A glutamine sits on a strand just past a pair of cysteines in transcription elongation factor 1 homolog from Microsporidia. It belongs to the site faced by the nanobody (VHH) studied here, along with a threonine and a valine in the loop between those cysteines.

Target: MGRKKVRRAKIKKPRTILPLEKRFACPKCNQDSVVQCKVIKHQSKGYAICTVCQAQFRCEANNLTNPIDIYSEWIDECNK

Starting nanobody: QVQLVETGGGLVQAGGSLRLSCVASGGTESIISVGWFRQAPGKERDFVAGISRGGGSTYYQDSVKGRFTISRDNAKNTVYLQMNSLKPEDTAVYYCKALYIDYYGGGEYAPVWGRGTLVTVSS

Computed backbone of the complex, before any changes:
Amino acid sequence: MGRKKVRRAKIKKPRTILPLEKRFACPKCNQDSVVQCKVIKHQSKGYAICTVCQAQFRCEANNLTNPIDIYSEWIDECNK
Amino acid sequence: QVQLVETGGGLVQAGGSLRLSCVASGGTESIISVGWFRQAPGKERDFVAGISRGGGSTYYQDSVKGRFTISRDNAKNTVYLQMNSLKPEDTAVYYCKALYIDYYGGGEYAPVWGRGTLVTVSS
């Protein structure tokens, strides 16, 4: 019988801040390697953010979306 | 909750200098960017200067380049804006803005603003 008390069996630490595995140039401030892109799976959304000038882009995303896809959409929007 | 407090605003004559401070508290490890924005009367809030988390990259609005310097002191969780050679058109409320990762909201990026500090540059 073991039990119970649901032990703290899965004490989860807060998520670590994800390292920037791929960073891109910002289309607004032109600084290299300052844009990070992220897919938020629960919301089916993609985000690209410049960590220097804080320019942002948001788009729809799915489980096949990669960071470069988000960045490419941002570049396309900026060139419109 | 991440919180930002700006200080250092005031009245200064054209050509003068001011140093603004933005002190961050509350979950500062989740901050990925801090920058300065300003809003002149009747205008929209505009970007002024930004600095990367590690401090290695900075960017300035063209109209302040060469006059303003953004810097950070990580031990104090503080970002500074040194404003030199001030002009009347620099008159505005200056806001500090941080972007942070909201781990409890699913890892989204979320903004937080300070309350602002007024800078008035007289002729």
């Amino acid at each position: 019988m073991g039990r119970k008390k649901v032990r703290r069996a899965k004490i989860k630490k807060p998520r670590t801040i994800l390292p920037l595995e791929k960073r891109f140039a910002c289309p607004k401030c032109n600084q290299d390697s300052v844009v990070q892109c992220k897919v938020i799976k629960h919301q089916s959304k993609g985000y690209a953010i410049c960590t220097v000038c804080q320019a942002q882009f948001r788009c729809e995303a799915n489980n096949l979306t990669n960071p470069i896809d988000i960045y490419s959409e941002w570049i396309d929007e900026c060139n419109k | 909750q991440v919180q930002l407090v700006e200080t250092g605003g005031g009245l200064v004559q054209a050509g003068g200098s001011l140093r603004l401070s933005c002190v961050a508290s509350g979950g500062t490890e989740s901050i990925i960017s801090v920058g300065w924005f300003r809003q002149a009367p009747g205008k929209e809030r505009d970007f002024v200067a930004g600095i990367s988390r590690g401090g290695g990259s900075t960017y300035y609005q063209d109209s302040v380049k060469g006059r303003f310097t953004i810097s950070r002191d990580n031990a104090k969780n503080t970002v500074y804006l040194q404003m030199n050679s001030l002009k009347p058109e620099d008159t505005a409320v200056y806001y500090c803005k941080a972007l942070y990762i909201d781990y409890y909201g699913g890892g989204e990026y979320a903004p937080v603003w300070g309350r602002g500090t007024l800078v008035t540059v007289s002729s």

Every structure and binding effect here is a prediction, presumably reasonable but never measured. Numbering is sequential along each chain, not by an antibody scheme.

At the start, binder S33 (CDR1) and K97 (CDR3) hydrogen-bonded to that glutamine, target Q54. In CDR3, binder Y109 lay across target Q36, K38, Y47 and I49. Each trial made swaps in the template, the best nanobody so far, and they were carried forward only where noted.

## Trial 1

What S33G, I51Q and L99H did, basically, was sharply reduce predicted binding. No reliable pose emerged. Binder S33 had hydrogen-bonded to target Q54 and the T51 backbone, which a glycine has no side chain to do. Binder L99 had rested on target I49 and Q54, while I51 (CDR2) was marginal. No single swap could be blamed.

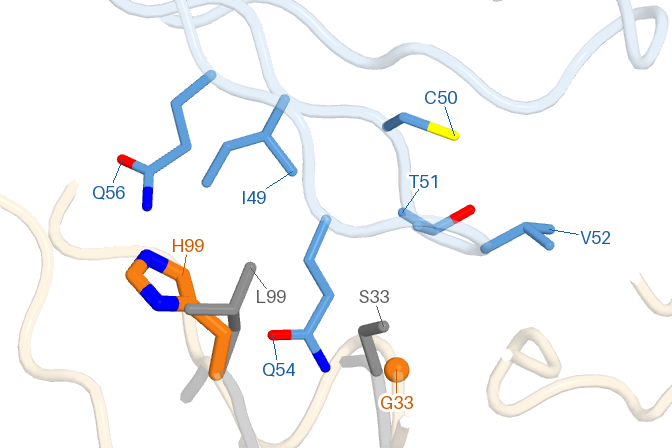
L99H and S33G laid onto the template pose near target I49, T51 and Q54, with old side chains gray, new ones orange and target residues blue. Throughout, dashed lines are the polar contacts of just the one model drawn; the description keeps to bonds found in a majority of the models.

## Trial 2

According to the model, S33F, V34I and I101V greatly decreased binding. The complex could not be placed confidently. Binder V34 and I101 had only grazed the target, so the likeliest suspect was the bulky ring replacing the hydroxyl of binder S33.

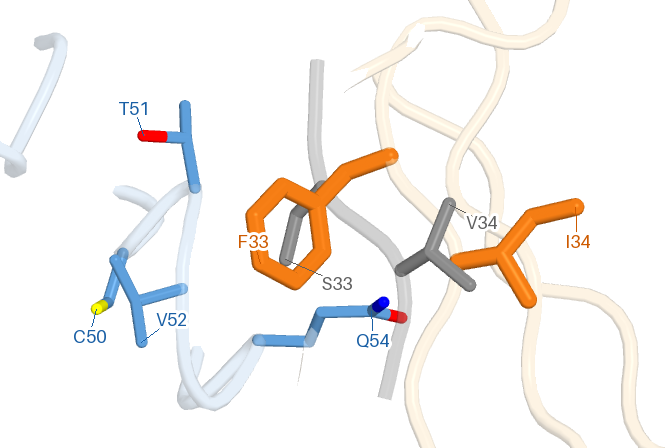
S33F and V34I beside target T51, V52 and Q54.

## Trial 3

In the I32V, G50E, Y59R variant, predicted binding was far weaker than in the template. The pose was uncertain. Binder Y59 (CDR2) had covered target C29 and C53, and G50 had brushed target V52. Two new charges may have suited this uncharged patch poorly.

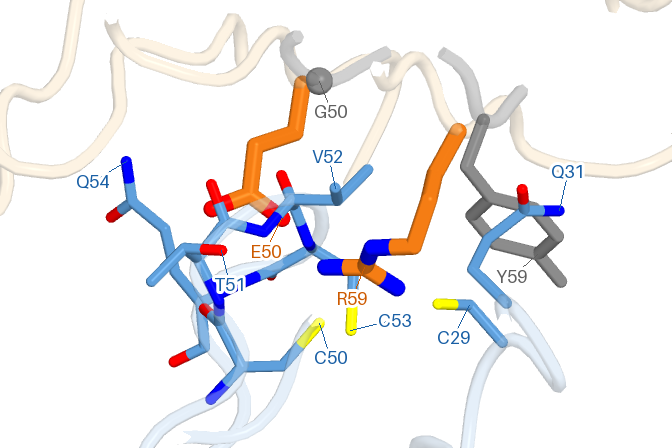
Y59R and G50E laid onto the template pose near target C29, V52 and C53.

## Trial 4

Applied to the template, S33I, R53Y and E108M strongly disfavored modelled binding. No dependable pose remained. The new side chains could not reproduce the hydrogen bonds from binder S33 to target T51 and Q54, and binder E108 had also bonded to target Q43.

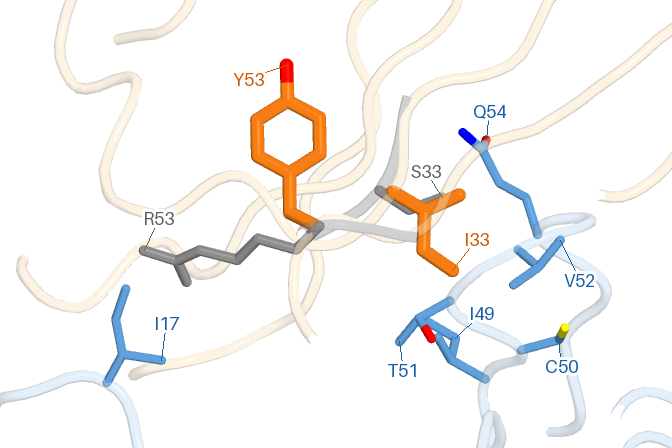
S33I and R53Y laid onto the template pose near target I17, T51 and Q54.

## Trial 5

What S57V did was greatly boost predicted binding. The CDR2 serine had only skimmed target Q31, V34 and V52, whereas valine settled against Q31 and V52. A small branched hydrocarbon plausibly matched the target's valine better than a hydroxyl did. This variant became the template.

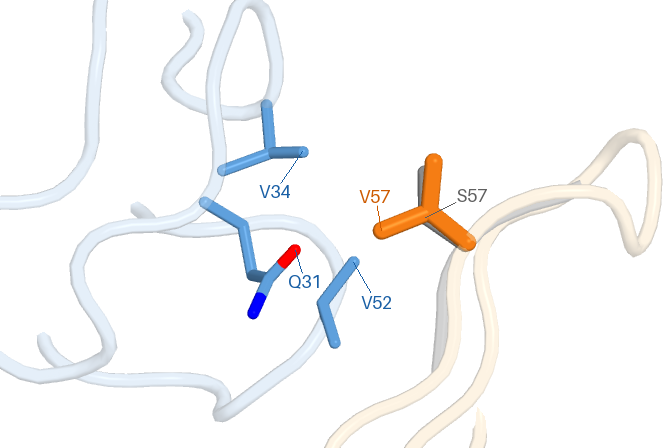
S57V beside target Q31, V34 and V52.

## Trial 6

The model indicated that S30D, S33T and S52N decreased binding. Binder D30 (CDR1) gained a salt bridge to target K13, but T33 lost the hydrogen bond to target Q54, and N52 (CDR2) hardly reached the target. The lost bond may have outweighed the bridge.

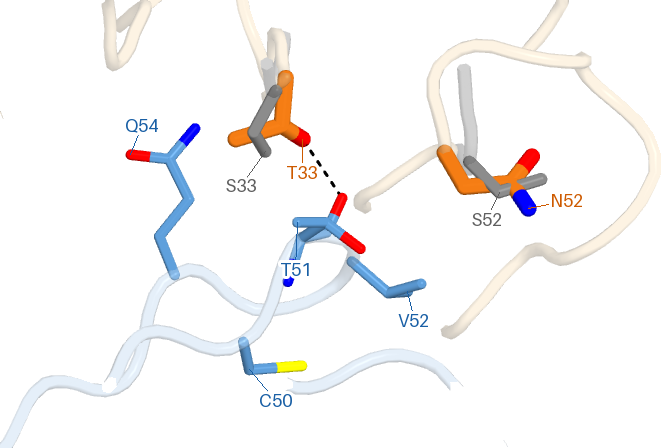
S33T and S52N beside target T51, V52 and Q54.

## Trial 7

In the L99Y variant, computed binding was about as strong as in the template. Like leucine, the tyrosine lay against target I49 and Q54. It added a hydrogen bond to target Q56, with no evident benefit.

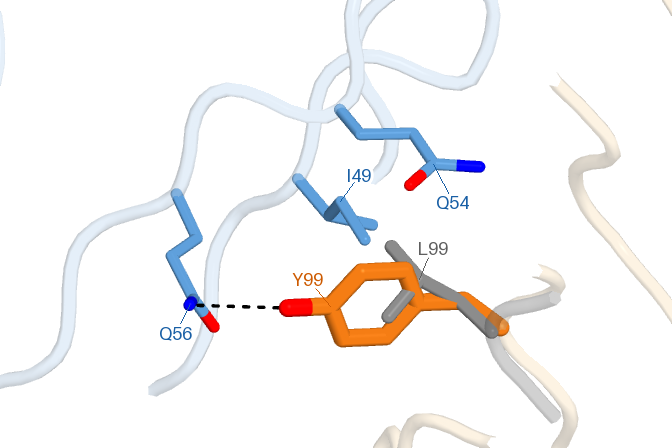
L99Y beside target I49, Q54 and Q56.

## Trial 8

Together, Y59W, Y103P and Y109F heavily disfavored predicted binding. The pose shifted. Binder W59 still met target C29, but P103 (CDR3) gave up the tyrosine's contacts with target K13 and P14. Binder F109, lacking a hydroxyl, lost the hydrogen bond to target Q36, as well as contact with K38.

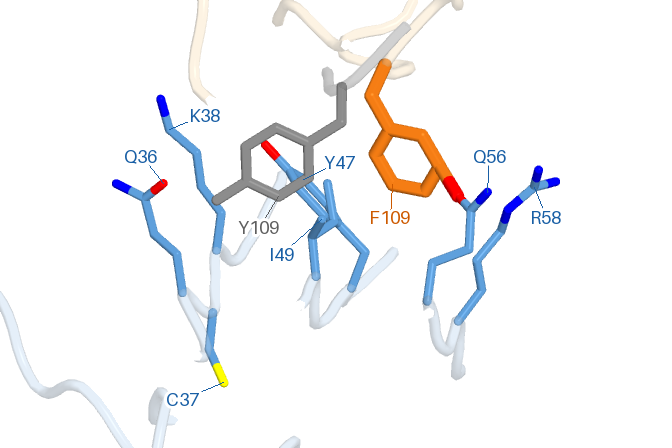
Y109F among target Q36, K38, Y47 and I49.

## Trial 9

What I32Y, Y59I and Y103F did was cut modelled binding steeply. No trustworthy pose was found. Binder I32 had leaned on target I49, Y59 on target C29, and Y103 on target K13 and P14. Which change mattered most was unclear.

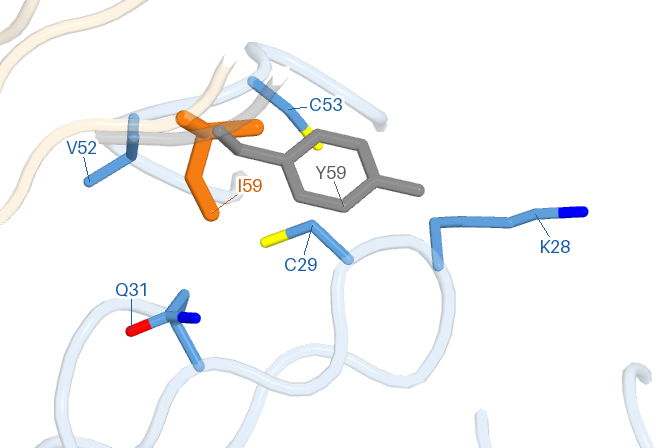
Y59I near target C29, Q31 and C53.

## Trial 10

According to the model, S30D, G55D and L99Y greatly increased binding. Binder positions 30 and 55 (CDR2) had made no steady contact, and now formed salt bridges to target K13 and R23, respectively. Binder Y99 kept the leucine's partners. Since L99Y alone had been neutral, charge pairing was the likelier source of the gain. All three swaps entered the template.

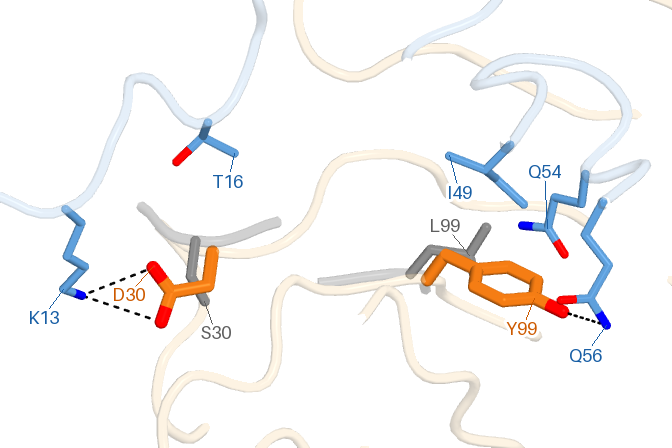
L99Y and S30D near target I49, Q54 and K13.

## Trial 11

In the D30N, Y103N, Y109L variant, predicted binding was much weaker. The pose moved, and all three positions lost steady contact. Neutral asparagine could not keep the salt bridge to target K13, and two broad aromatic surfaces were gone from CDR3.

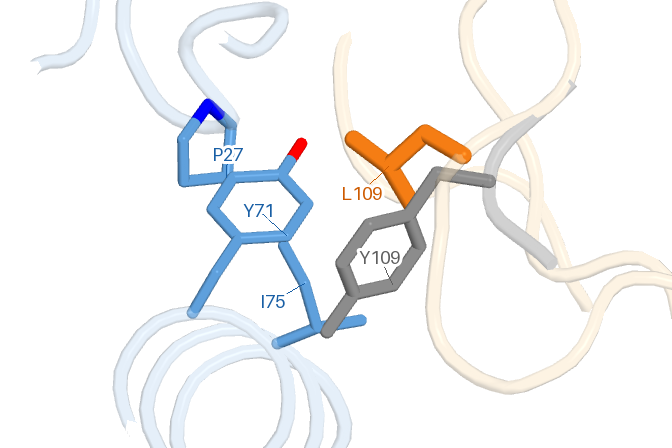
Y109L near target P27, Y71 and I75, with the old binder laid onto the new pose.

## Trial 12

Applied to the template, I51K, S52H and V57T strongly disfavored computed binding. The pose became unreliable. Binder S52 had sat against target T51, and V57 against target V52. Added bulk and polarity around this loop may have been responsible.

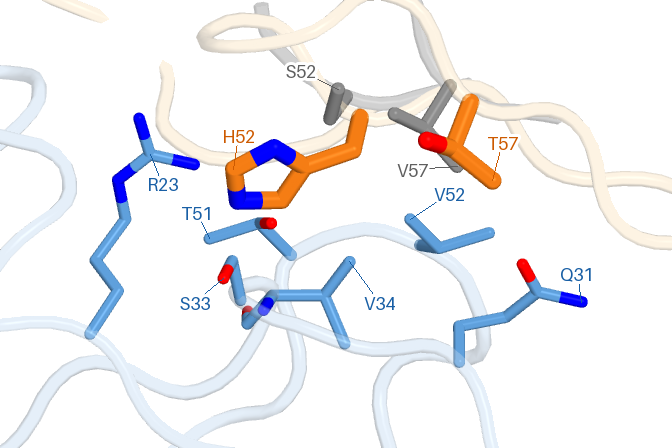
S52H and V57T laid onto the template pose near target T51 and V52.

## Trial 13

What D30S, G54S and Y99L did was reduce predicted binding. Binder S54 gained contact with target I17, and L99 kept target I49 and Q54. However, the salt bridge to target K13 vanished, as did binder E29's hydrogen bond to the target T16 backbone. This fit a useful role for D30 without isolating it.

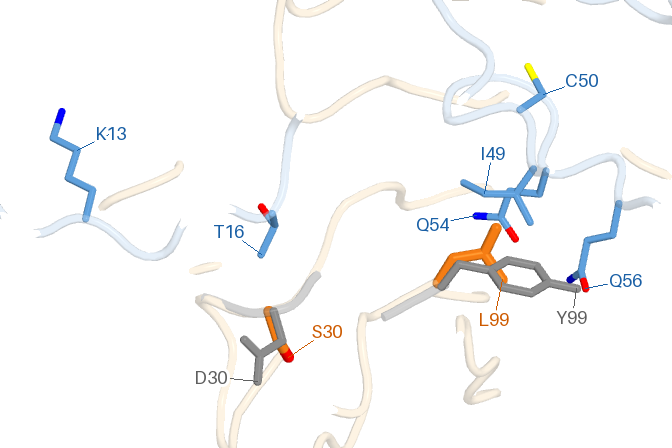
Y99L and D30S near target I49, Q54, K13 and T16.

## Trial 14

The model indicated that S33T greatly decreased binding. Threonine kept the hydrogen bond to the target T51 backbone but lost the one to target Q54. Binder E29 also let go of target T16, and binder I32 and R53 left target I17. The extra methyl group may have disturbed how the loops sat in this template.

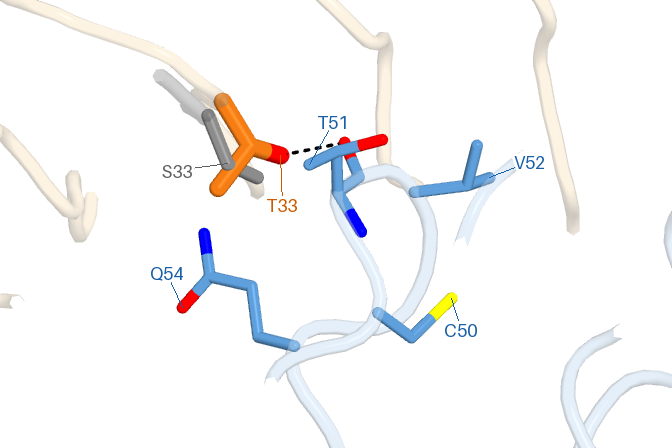
S33T beside target T51, V52 and Q54.

## Trial 15

In the S33T, S52N, G105S variant, predicted binding was stronger than in the template. Binder T33 again lacked the hydrogen bond to target Q54, but N52 now hydrogen-bonded to target T51, including backbone to backbone. Binder S105 kept the glycine's backbone bond to target Q43, and Y109 regained its bond to target Q36.

The new bonds may have compensated for the lost one. Yet T33 and N52 had fared worse in trial 6, without D55, Y99 and S105, so their value apparently depended on context. This variant became the template.

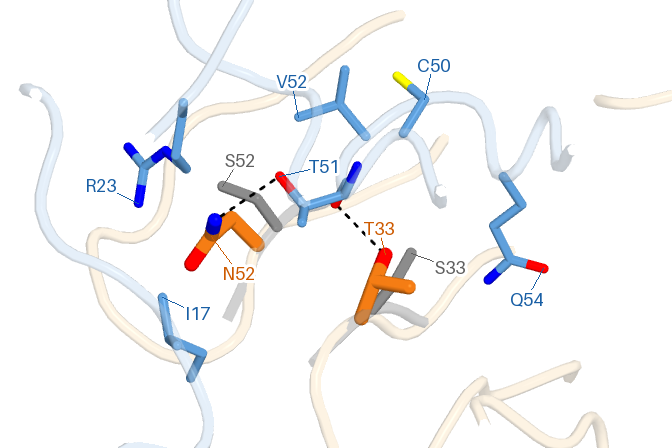
S33T and S52N beside target T51, V52 and Q54.

## Trial 16

Together, I32F, V57T and Y109F heavily disfavored modelled binding. Binder F32 added contact with target I49, and T57 still met target V52, though with a more polar side chain. Binder F109 lost the hydrogen bond to target Q36 and contact with A48. The salt bridges from binder E29 and D30 to target K13 also broke, so the damage extended beyond the swapped positions.

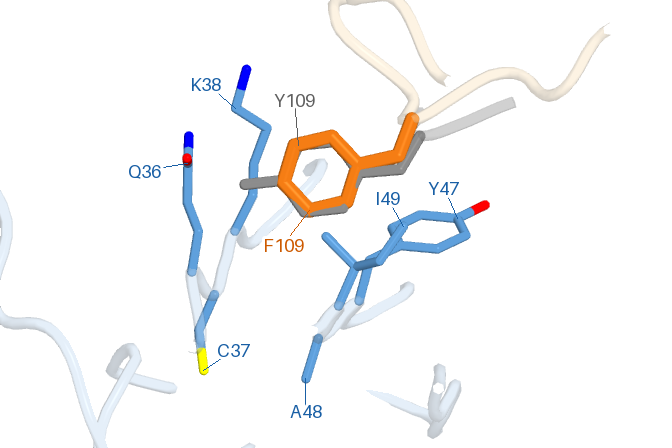
Y109F among target Q36, K38, Y47, A48 and I49.

## Trial 17

What I32N, V57Y and T58M did was sharply reduce predicted binding. No convincing pose survived. Binder I32 and V57 had flanked target T51 and V52, and T58 had made a backbone hydrogen bond to target Q31. Polarity at 32 or bulk at 57 could have spoiled that fit.

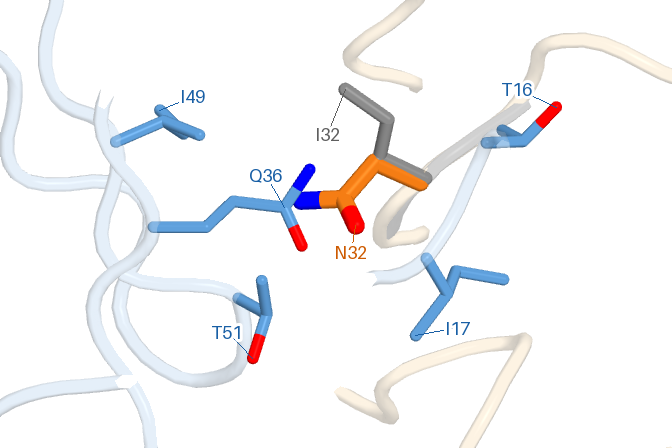
I32N laid onto the template pose near target I49 and T51.

## What this target wants

The best design came from trial 15 and carried S30D, S33T, S52N, G55D, S57V, L99Y and G105S. It had a confidently modelled interface and was predicted to bind far better than the start.

Final nanobody: QVQLVETGGGLVQAGGSLRLSCVASGGTEDIITVGWFRQAPGKERDFVAGINRGDGVTYYQDSVKGRFTISRDNAKNTVYLQMNSLKPEDTAVYYCKAYYIDYYSGGEYAPVWGRGTLVTVSS

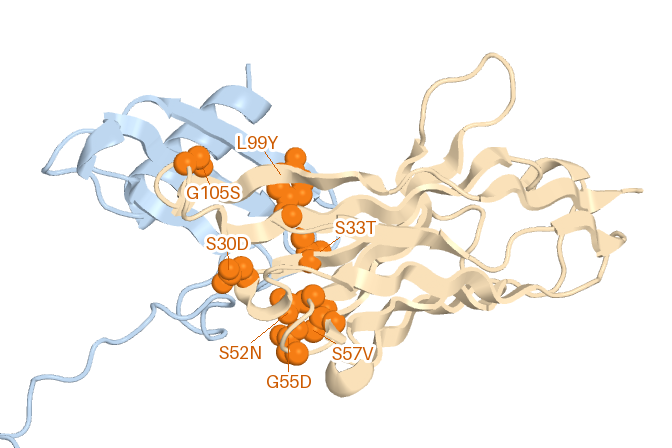
The whole final complex, with the target pale blue, the binder pale orange and side chains that differ from the start as orange spheres.

The predictions favored a close fit around target T51 to Q54. Binder position 57 preferred valine to serine against target V52, the clearest single gain. Position 33 suited a small hydroxyl side chain: serine, or threonine when accompanied by N52 and the other final swaps. Position 99 accepted leucine or tyrosine over target I49 and Q54.

Around that center, the predictions favored acidic residues at binder 30 and 55, facing target K13 and R23. They also favored keeping binder Y59 over the target's cysteines, Y103 against target K13, and Y109 across the strands with its hydroxyl on target Q36.

Changes to avoid included S33T alone, glycine or large hydrophobic residues at binder 33, and replacement of I32, V57 or those three tyrosines. Apart from S33T, these warnings came from combined swaps, so each individual cost remained uncertain.